# Fitting an antibody Fv to the mixed surface of ferrous iron transport protein A

This site on ferrous iron transport protein A, from Bacillota, posed a problem of mixed chemistry. Methionines, prolines and a phenylalanine lay among lysine and arginine side chains, largely in loops. A binder had to cover nonpolar surface without stripping water from charges it could not pair.

Target sequence: MEGAKMPLRMAPLGEEVEIRRLAADEKVKRHLENLGLAVGQRVTVLSAEGGAVILRVKDGRMALDRQMSAGIFI

Starting Fv: VH: EVQLVQSGAEVKKPGESLKISCKGSGYTFTNEPIGWVRQMPGKGLEWMGMINTKYSKTYYSEKFKVQVTISADKSISTAYLQWSSLKASDTAMYYCARGSETSVMAFAYWGQGTLVTVSS VL: DIVMTQTPLSLSVTPGQPASISCRSSQSLFPELSQLLGHWYLQKPGQSPQLLIYEASNRASGVPDRFSGSGSGTDFTLKISRVEAEDVGVYYCMQFAWSTFTFGQGTKVEIK

The two are predicted to dock like this:
């Protein structure tokens, strides 16, 4: 419903945010979705150094490199 | 109809503080970031910074990061640009701009501008 | 520090003729996402800027189809297939990189 507004790496650290757009090619988008990073998913950014992002998603943590995180918008 | 309406022109002296406003209407204010753009007389556009209005997170151009404060009041759908101590070199037109519903990081809607004149 | 260089800085065009404006960034941006950048704005005399092209090639709402954009990476182009009197003003490219936006210095388009 709501459009993408900011890159994930610009999220306020420690706050839960909602993924609003995946702006990547279909292969990368499908890979992100398989990791549980679909539009509507809520995540918490724990670290965003150098464009690389460490996320909390529900009960787990994951790391996205700069290229993977660049296509996620909140 | 989306509108960004800015506060009126200001004439100030060096050293004075100033807070100008940008009121958004015709949309859900927290759905779209608000950016601020400076245009010095006869010059081009300069991005100053922006605020993600949903999370109240601000981002600044390195040039402006210590010179201005960007903020918002969600309860009245208003973003602000603020100086603690104006300089003559702050004389410029200031625009607010809102992102697009369909575009990543593009400014689809613009305020009418606020002319700030700082002179002795 | 990204610098966006527009060429030409001014352009005088006979009505009905094509125009082309180039924008080059000083750094390689996200190559895999470059088509999501490359925004173009027109500032008509005495007016606020208005979005023309977003994400390199998409026309904003209400923009005539004589305006088209292209490019990727560090090089972007705006074309006007037939310039009309209402197209006069200053054209700016803009790109997002990292956490900042950078405008080009502007291209003034006039009718001769």
């Amino acid at each position: 419903m709501e459009g993408a507004k900011m890159p994930l790496r610009m999220a306020p650290l420690g706050e839960e945010v909602e993924i609003r757009r995946l702006a990547a090619d279909e292969k990368v988008k499908r890979h992100l979705e398989n990791l549980g990073l679909a539009v509507g998913q809520r995540v918490t950014v724990l670290s965003a150094e150098g464009g690389a992002v460490i996320l909390r998603v529900k009960d787990g943590r994951m790391a996205l490199d700069r290229q993977m995180s660049a296509g996620i918008f909140i | 109809e989306v509108q960004l309406v800015q506060s009126g022109a200001e004439v100030k002296k060096p050293g004075e503080s100033l807070k100008i406003s940008c009121k958004g209407s015709g949309y859900t204010f927290t759905n779209e970031p608000i950016g601020w753009v400076r245009q010095m007389p006869g010059k081009g556009l300069e991005w100053m910074g922006m605020i993600n209005t949903k999370y109240s997170k601000t981002y600044y151009s390195e040039k402006f990061k210590v010179q201005v404060t960007i903020s918002a009041d969600k309860s009245i759908s208003t973003a602000y640009l603020q100086w603690s101590s104006l300089k003559a070199s702050d004389t410029a037109m200031y625009y607010c701009a809102r992102g697009s519903e369909t575009s990543v990081m593009a400014f689809a809607y613009w305020g009418q501008g606020t002319l700030v004149t700082v002179s002795s | 520090d990204i610098v966006m260089t527009q060429t030409p800085l001014s352009l005088s065009v006979t009505p009905g003729q094509p125009a082309s404006i180039s924008c080059r960034s000083s750094q390689s941006l996200f190559p895999e996402l470059s088509q999501l950048l490359g925004h173009w704005y027109l500032q008509k005399p005495g007016q606020s800027p208005q979005l023309l092209i977003y994400e390199a090639s998409n026309r904003a709402s209400g923009v005539p189809d004589r305006f088209s954009g292209s490019g990727s990476g560090t090089d972007f182009t705006l074309k006007i297939s037939r310039v009309e009197a209402e197209d006069v003003g200053v054209y700016y490219c803009m790109q997002f990189a990292w956490s900042t936006f950078t405008f080009g210095q502007g291209t003034k388009v006039e009718i001769k």

All structures and outcomes here were predicted by a model, and none was measured. HC and LC mark the binder's heavy and light chains, and numbering is sequential along each chain.

At the start, HC P33, HC Y59, HC M105 and LC F96 gathered around target M6, P7 and M10. Salt bridges joined HC E32 to target K5 and LC E55 to target R21. This design was the first lead.

## Candidate 1: HC E to Q at position 32

Swapping this CDR-H1 acid for its amide left predicted binding about the same. HC E32 had packed against target K5 and paired with its charge, whereas glutamine only grazed target A4 and K5. LC W98 also gained contacts with target G50 and G51. The salt bridge appeared dispensable, but the mutation was not kept.

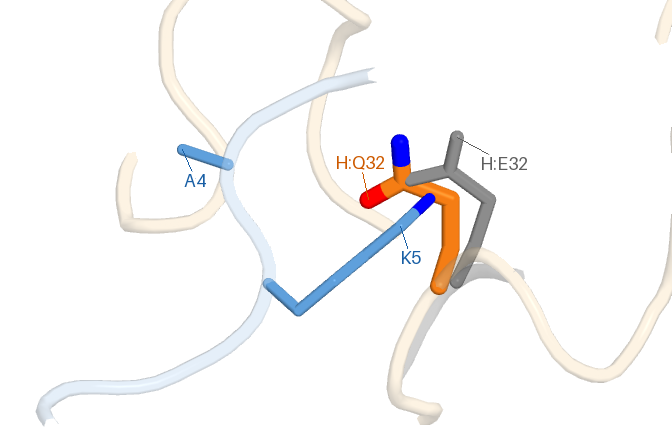
HC E to Q at position 32 beside target A4 and K5, with the old side chain gray, the new one orange and target residues blue. In every panel, a dashed line is a polar contact in that particular model; some don't hold up in repeat predictions, and the text doesn't count them.

## Candidate 2: HC M to F at position 50, LC F to D at position 96, LC W to Y at position 98

This trio was predicted to bind worse. In the current lead, HC M50 brushed target M6, LC F96 covered target P7 and M10, and LC W98 met target R9 and R66. The candidate could not be placed reliably. Putting a charge against proline and methionine was a plausible cost, though no mutation was isolated.

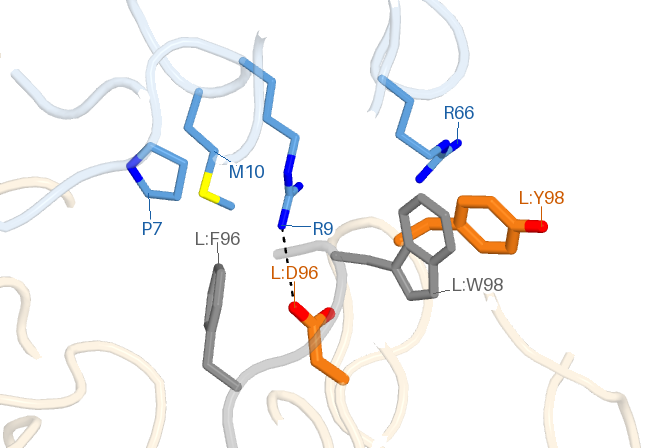
LC W to Y at position 98 and F to D at position 96, with target P7, R9, M10 and R66.

## Candidate 3: HC Y to K at position 59

With lysine in this CDR-H2 position, the modelled interface deteriorated. The tyrosine had lain against target M6 and M10 and hydrogen-bonded to the M10 backbone. No dependable pose emerged, but a flexible, charged side chain probably made a poor substitute for a ring beside methionines.

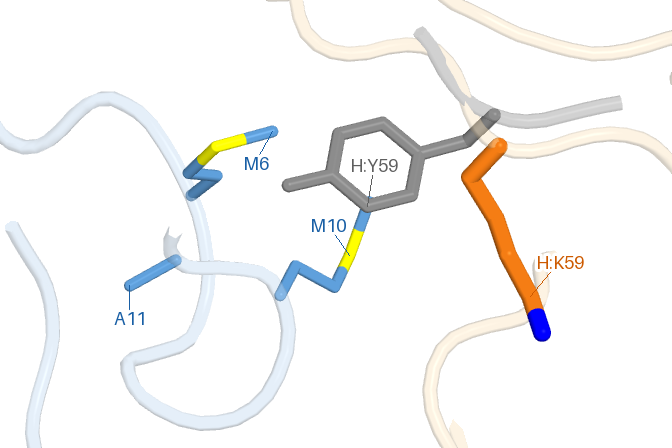
HC Y to K at position 59, with target M6, M10 and A11.

## Candidate 4: HC E to D at position 32, K to R at position 54, Y to F at position 59

These conservative mutations lowered predicted binding and left the pose uncertain. Aspartate shortened the acid facing target K5, and phenylalanine lacked the hydroxyl for bonding to the target M10 backbone. HC K54 had made no consistent contact. Small losses of reach and hydrogen bonding may have added up.

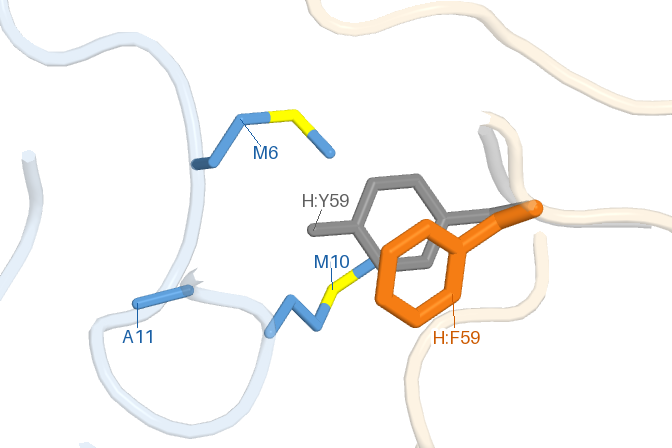
HC Y to F at position 59, overlaid on the earlier pose, with target M6, M10 and A11.

## Candidate 5: HC S to M at position 103, LC E to D at position 55, LC F to H at position 96

The prediction for this set was worse binding. HC S103 had only skimmed target A4 and R21, while LC E55 paired with target R21 and LC F96 covered target P7 and M10. Without a trustworthy pose, the added bulk, shorter acid and more polar ring all remained suspects.

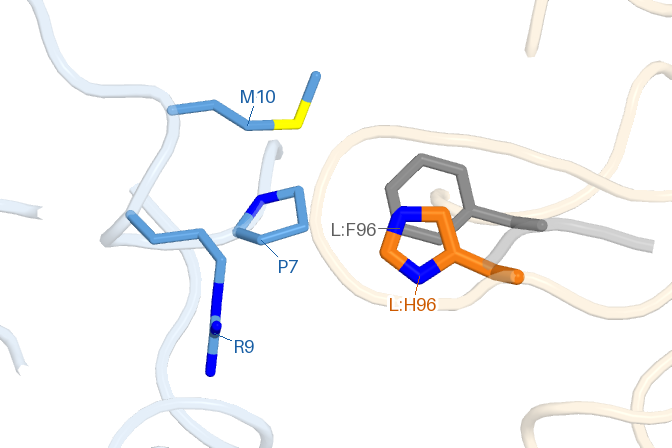
LC F to H at position 96, with target P7, R9 and M10.

## Candidate 6: LC L to H at position 36

Histidine in CDR-L1 made little difference to predicted binding. The leucine had touched target A23, and its replacement found no lasting partner, suggesting that this contact contributed little. The starting design remained the current lead.

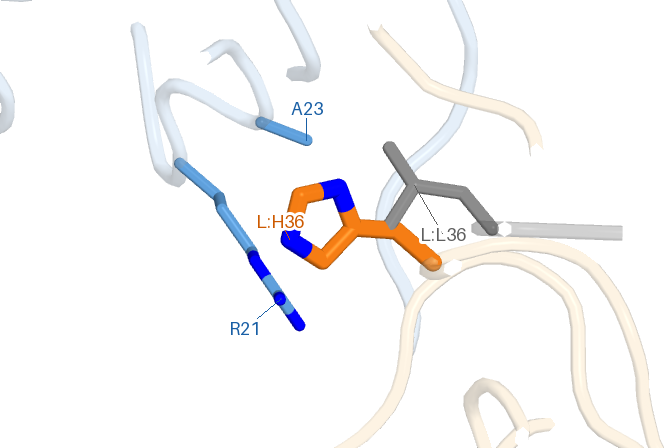
LC L to H at position 36, with target R21 and A23.

## Candidate 7: HC Y to T at position 55

The modelled interface improved with threonine, and this became the current lead. Both side chains rested on target P12, so the differences lay elsewhere. The backbones of HC N31 and HC M105 gained hydrogen bonds to target K5, and LC F30 reached target A24.

In exchange, HC N52 left target M6, HC V104 left target R21, and HC Y59 lost its hydrogen bond to target M10. The smaller residue may have let the loops settle differently.

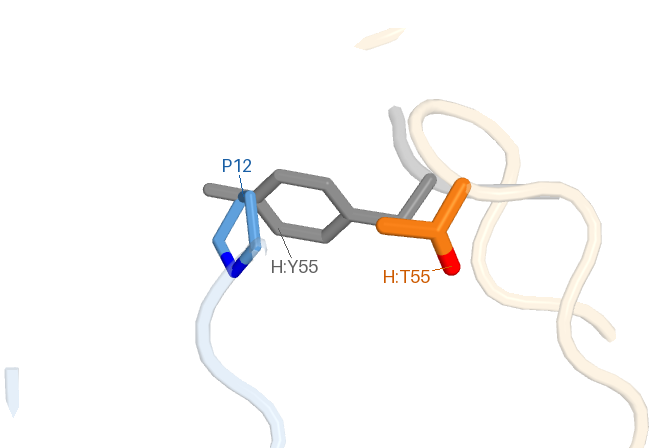
HC Y to T at position 55 beside target P12, with the old binder overlaid on the new pose.

## Candidate 8: HC E to F at position 32

Phenylalanine here was predicted to bind far worse. It removed the salt bridge to target K5, and no reliable pose was found. Since glutamine had been tolerated earlier, charge loss seemed an incomplete explanation. The ring may have fitted poorly among the neighbours it had in this design.

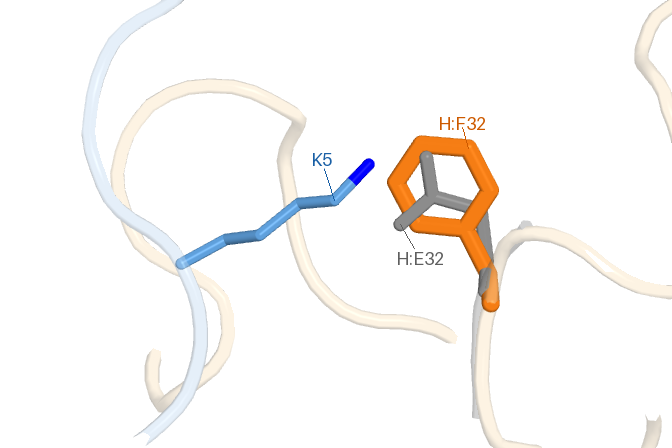
HC E to F at position 32, overlaid on the earlier pose, with target K5.

## Candidate 9: HC T to V at position 102, LC F to W at position 30, LC E to Y at position 55

Predicted binding fell sharply with these mutations. Beforehand, the HC T102 backbone and the LC E55 carboxylate had both held target R21, while LC F30 lay against target A24 and D25. Depriving the arginine of its counter-charge was one possible cause, but the new arrangement was unresolved.

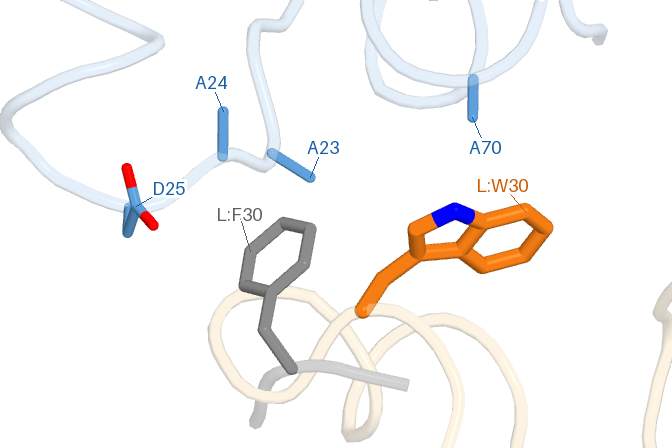
LC F to W at position 30, overlaid on the earlier pose, with target A23, A24, D25 and A70.

## Candidate 10: HC E to F at position 32, LC A to V at position 97, LC W to D at position 98

The modelled interface deteriorated greatly, leaving no credible pose. LC W98 had covered target R9, R66 and A70, whereas LC A97 had no regular partner. The HC mutation, which broke the pairing with target K5, had already been damaging alone, so little could be concluded about the LC mutations.

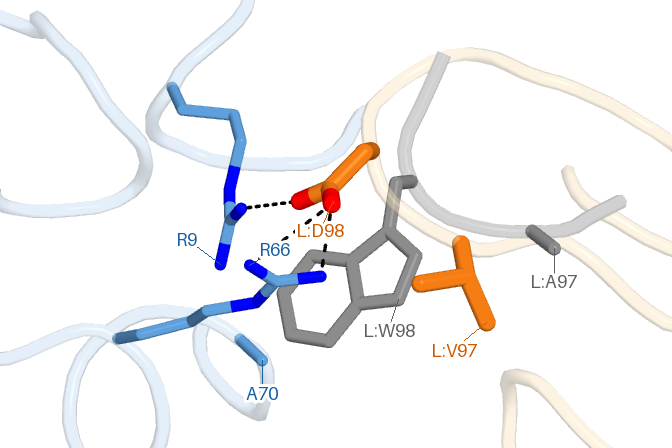
LC W to D at position 98 and A to V at position 97, with target R9, R66 and A70.

## Candidate 11: LC L to Y at position 36

Tyrosine was predicted to bind worse than leucine. In the current lead, LC L36 sat against target R21 and F73. The candidate's placement was uncertain, but the long ring may have crowded this spot. The smaller histidine had been tolerated, although in a design with different local contacts.

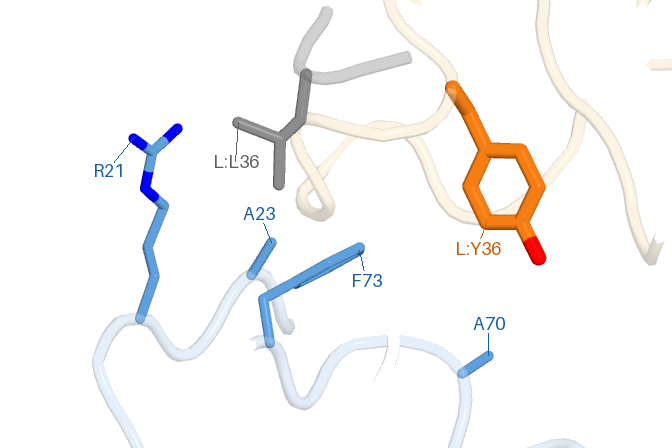
LC L to Y at position 36, overlaid on the earlier pose, with target R21, A23, A70 and F73.

## Candidate 12: LC W to E at position 98, S to T at position 99

This CDR-L3 pair improved the modelled interface, and both mutations were carried forward. Where tryptophan had leaned on target R9 and R66, glutamate formed salt bridges with them. Threonine packed against target M10, which serine had only brushed. Contacts from HC M105 to target M6 and LC F30 to target D25 were lost. Charge pairing and the extra methyl group could each have helped.

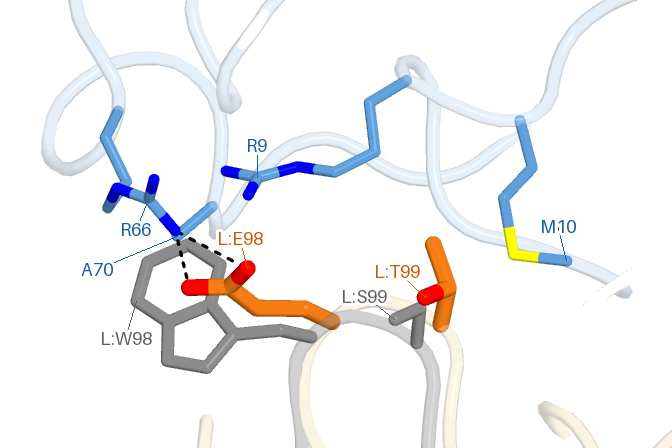
LC W to E at position 98 and S to T at position 99, with target R9, M10, R66 and A70.

## Candidate 13: HC N to W at position 31, LC F to N at position 96

Far worse binding was predicted for this pair, whose pose stayed undetermined. HC N31 had been in glancing contact with target K5, and LC F96 had covered target P7 and M10. Every polar replacement of that phenylalanine had now accompanied a decline, though always alongside other mutations, here a bulky tryptophan.

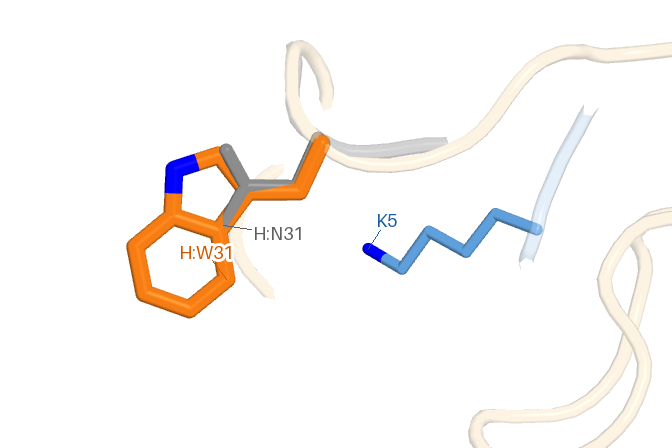
HC N to W at position 31, overlaid on the earlier pose, with target K5.

## Candidate 14: HC E to F at position 32, LC F to P at position 30, LC E to D at position 98

Together these made the modelled interface deteriorate. HC F32 traded the target K5 salt bridge for packing on target A4. Proline gave up the contacts of LC F30 with target A23 and A24, and the shorter LC D98 paired with target R66 but no longer R9. Gains elsewhere, including HC P33 against target M6, apparently did not compensate.

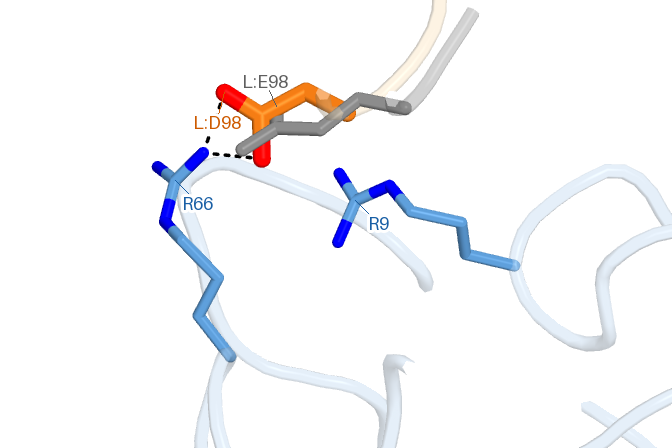
LC E to D at position 98, with target R9 and R66.

## Candidate 15: LC E to Y at position 32, L to M at position 37

These CDR-L1 mutations were predicted to bind worse. LC E32 had touched target A23, whereas tyrosine reached target A24, V28 and Q67 and hydrogen-bonded to the Q67 backbone. The pose shifted, adding HC packing around target M6. However, LC positions 33 and 37 both lost target F73, and LC L36 left target R21. Uncovering the phenylalanine may have outweighed the gains.

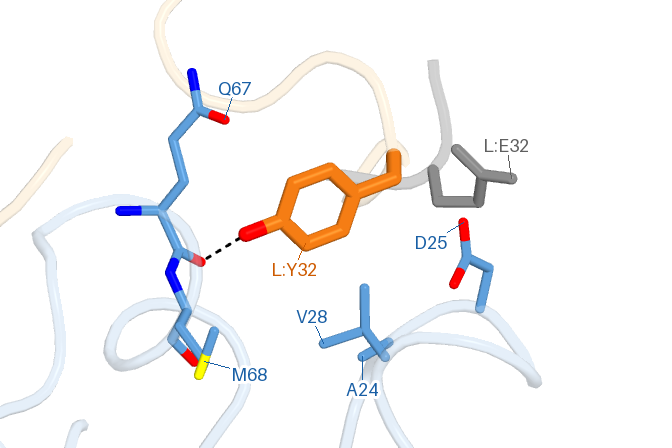
LC E to Y at position 32, with the old binder overlaid on the new pose beside target A24, D25, V28, Q67 and M68.

## Candidate 16: HC E to F at position 32, T to Y at position 55, G to L at position 99

The modelled interface improved greatly, making this the current lead. HC F32 gave up the target K5 salt bridge and lay on target G3 and A4. HC L99 also reached target A4, where glycine had made no stable contact, and the restored HC Y55 spanned target P12 and E15.

HC N31 gained packing on target G3 and a backbone-to-backbone hydrogen bond with A4, while HC P33 met target M6. HC M50 left target M10, and LC L36 left target R21.

Glycine and alanine leave their backbone accessible to a flat ring. Leucine may have completed a nonpolar surface that the earlier HC F32 candidates lacked, although its effect was never separated from the tyrosine's.

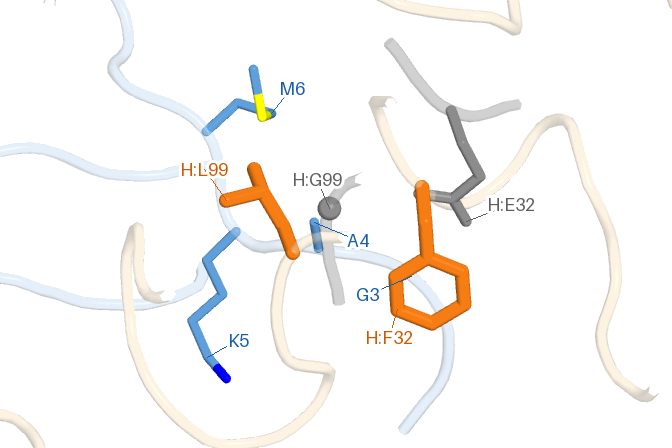
HC E to F at position 32 and G to L at position 99, with target G3, A4, K5 and M6.

## Candidate 17: HC M to Y at position 105

This CDR-H3 mutation was predicted to bind far worse. Methionine had fitted against target M6 and P7, while tyrosine contacted target P7 and F73. HC L99 picked up target M6, but CDR-L1 contacts changed too, with LC L33 losing target F73 and LC E32 losing target A24 and D25. A rigid ring probably suited this space less well than a flexible chain.

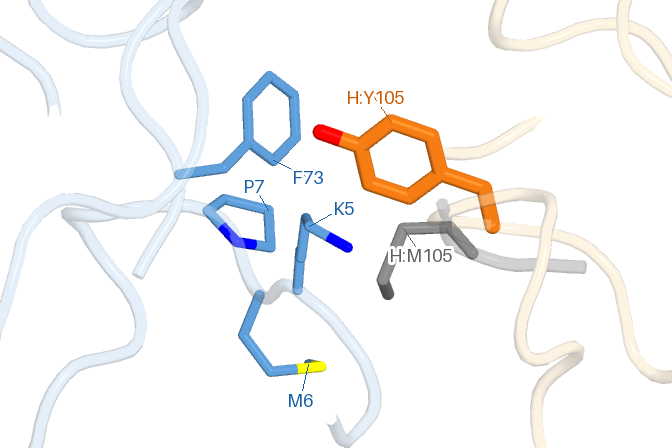
HC M to Y at position 105, with target K5, M6, P7 and F73.

## Candidate 18: HC P to F at position 33, HC V to P at position 104, LC F to P at position 30

The modelled interface deteriorated severely. HC F33 kept target M6 and added M10, and HC P104 retained valine's partners, target K5 and F73. LC P30, however, lost target A23 and Q67. HC L99, HC M105 and LC L33 also came away from target A4, M6 and F73, respectively. Adding and removing prolines may have reshaped the loops.

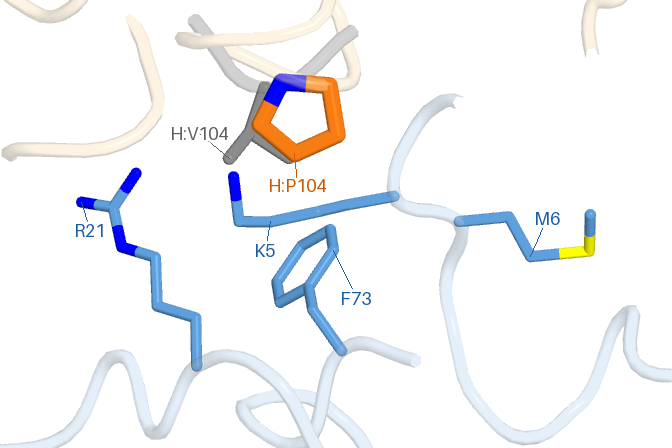
HC V to P at position 104, with target K5, M6, R21 and F73.

## The resulting design

Candidate 16 was the best overall, predicted to bind far better than the start and with a confidently modelled interface. It carried HC E to F at position 32, HC G to L at position 99, LC W to E at position 98 and LC S to T at position 99. HC position 55 had returned to tyrosine.

Final Fv: VH: EVQLVQSGAEVKKPGESLKISCKGSGYTFTNFPIGWVRQMPGKGLEWMGMINTKYSKTYYSEKFKVQVTISADKSISTAYLQWSSLKASDTAMYYCARLSETSVMAFAYWGQGTLVTVSS VL: DIVMTQTPLSLSVTPGQPASISCRSSQSLFPELSQLLGHWYLQKPGQSPQLLIYEASNRASGVPDRFSGSGSGTDFTLKISRVEAEDVGVYYCMQFAETTFTFGQGTKVEIK

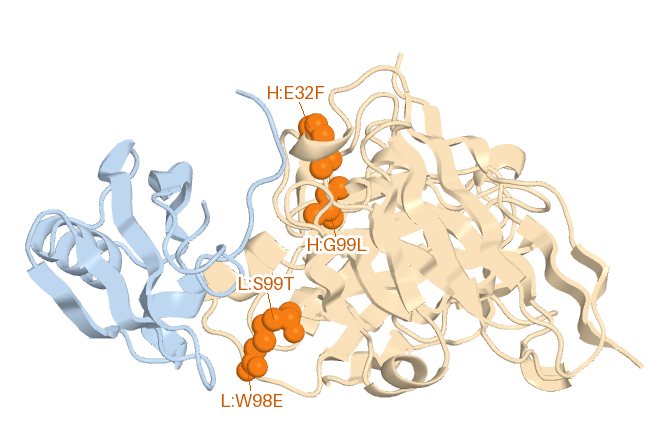
The final complex, with the target pale blue, the binder pale orange and side chains that differ from the start as orange spheres.

## What this target asked of a binder

The predictions favored nonpolar cover along the target's N-terminal loop. HC F32 and HC L99 together covered target G3 and A4, while HC P33, flexible HC M105 and aromatic LC F96 covered target M6 and P7. HC Y59 and LC T99 met target M10. Nearby, HC V104 and LC L33, L36 and L37 surrounded target F73. For the arginines, the predictions favored glutamates, with LC E55 facing target R21 and LC E98 facing target R66.

As single mutations, they disfavored lysine at HC 59, tyrosine at HC 105 or LC 36, and phenylalanine at HC 32 without its accompanying changes. Polar residues at LC 96, shortened acids and new loop prolines also looked best avoided, though that evidence came only from combined mutations.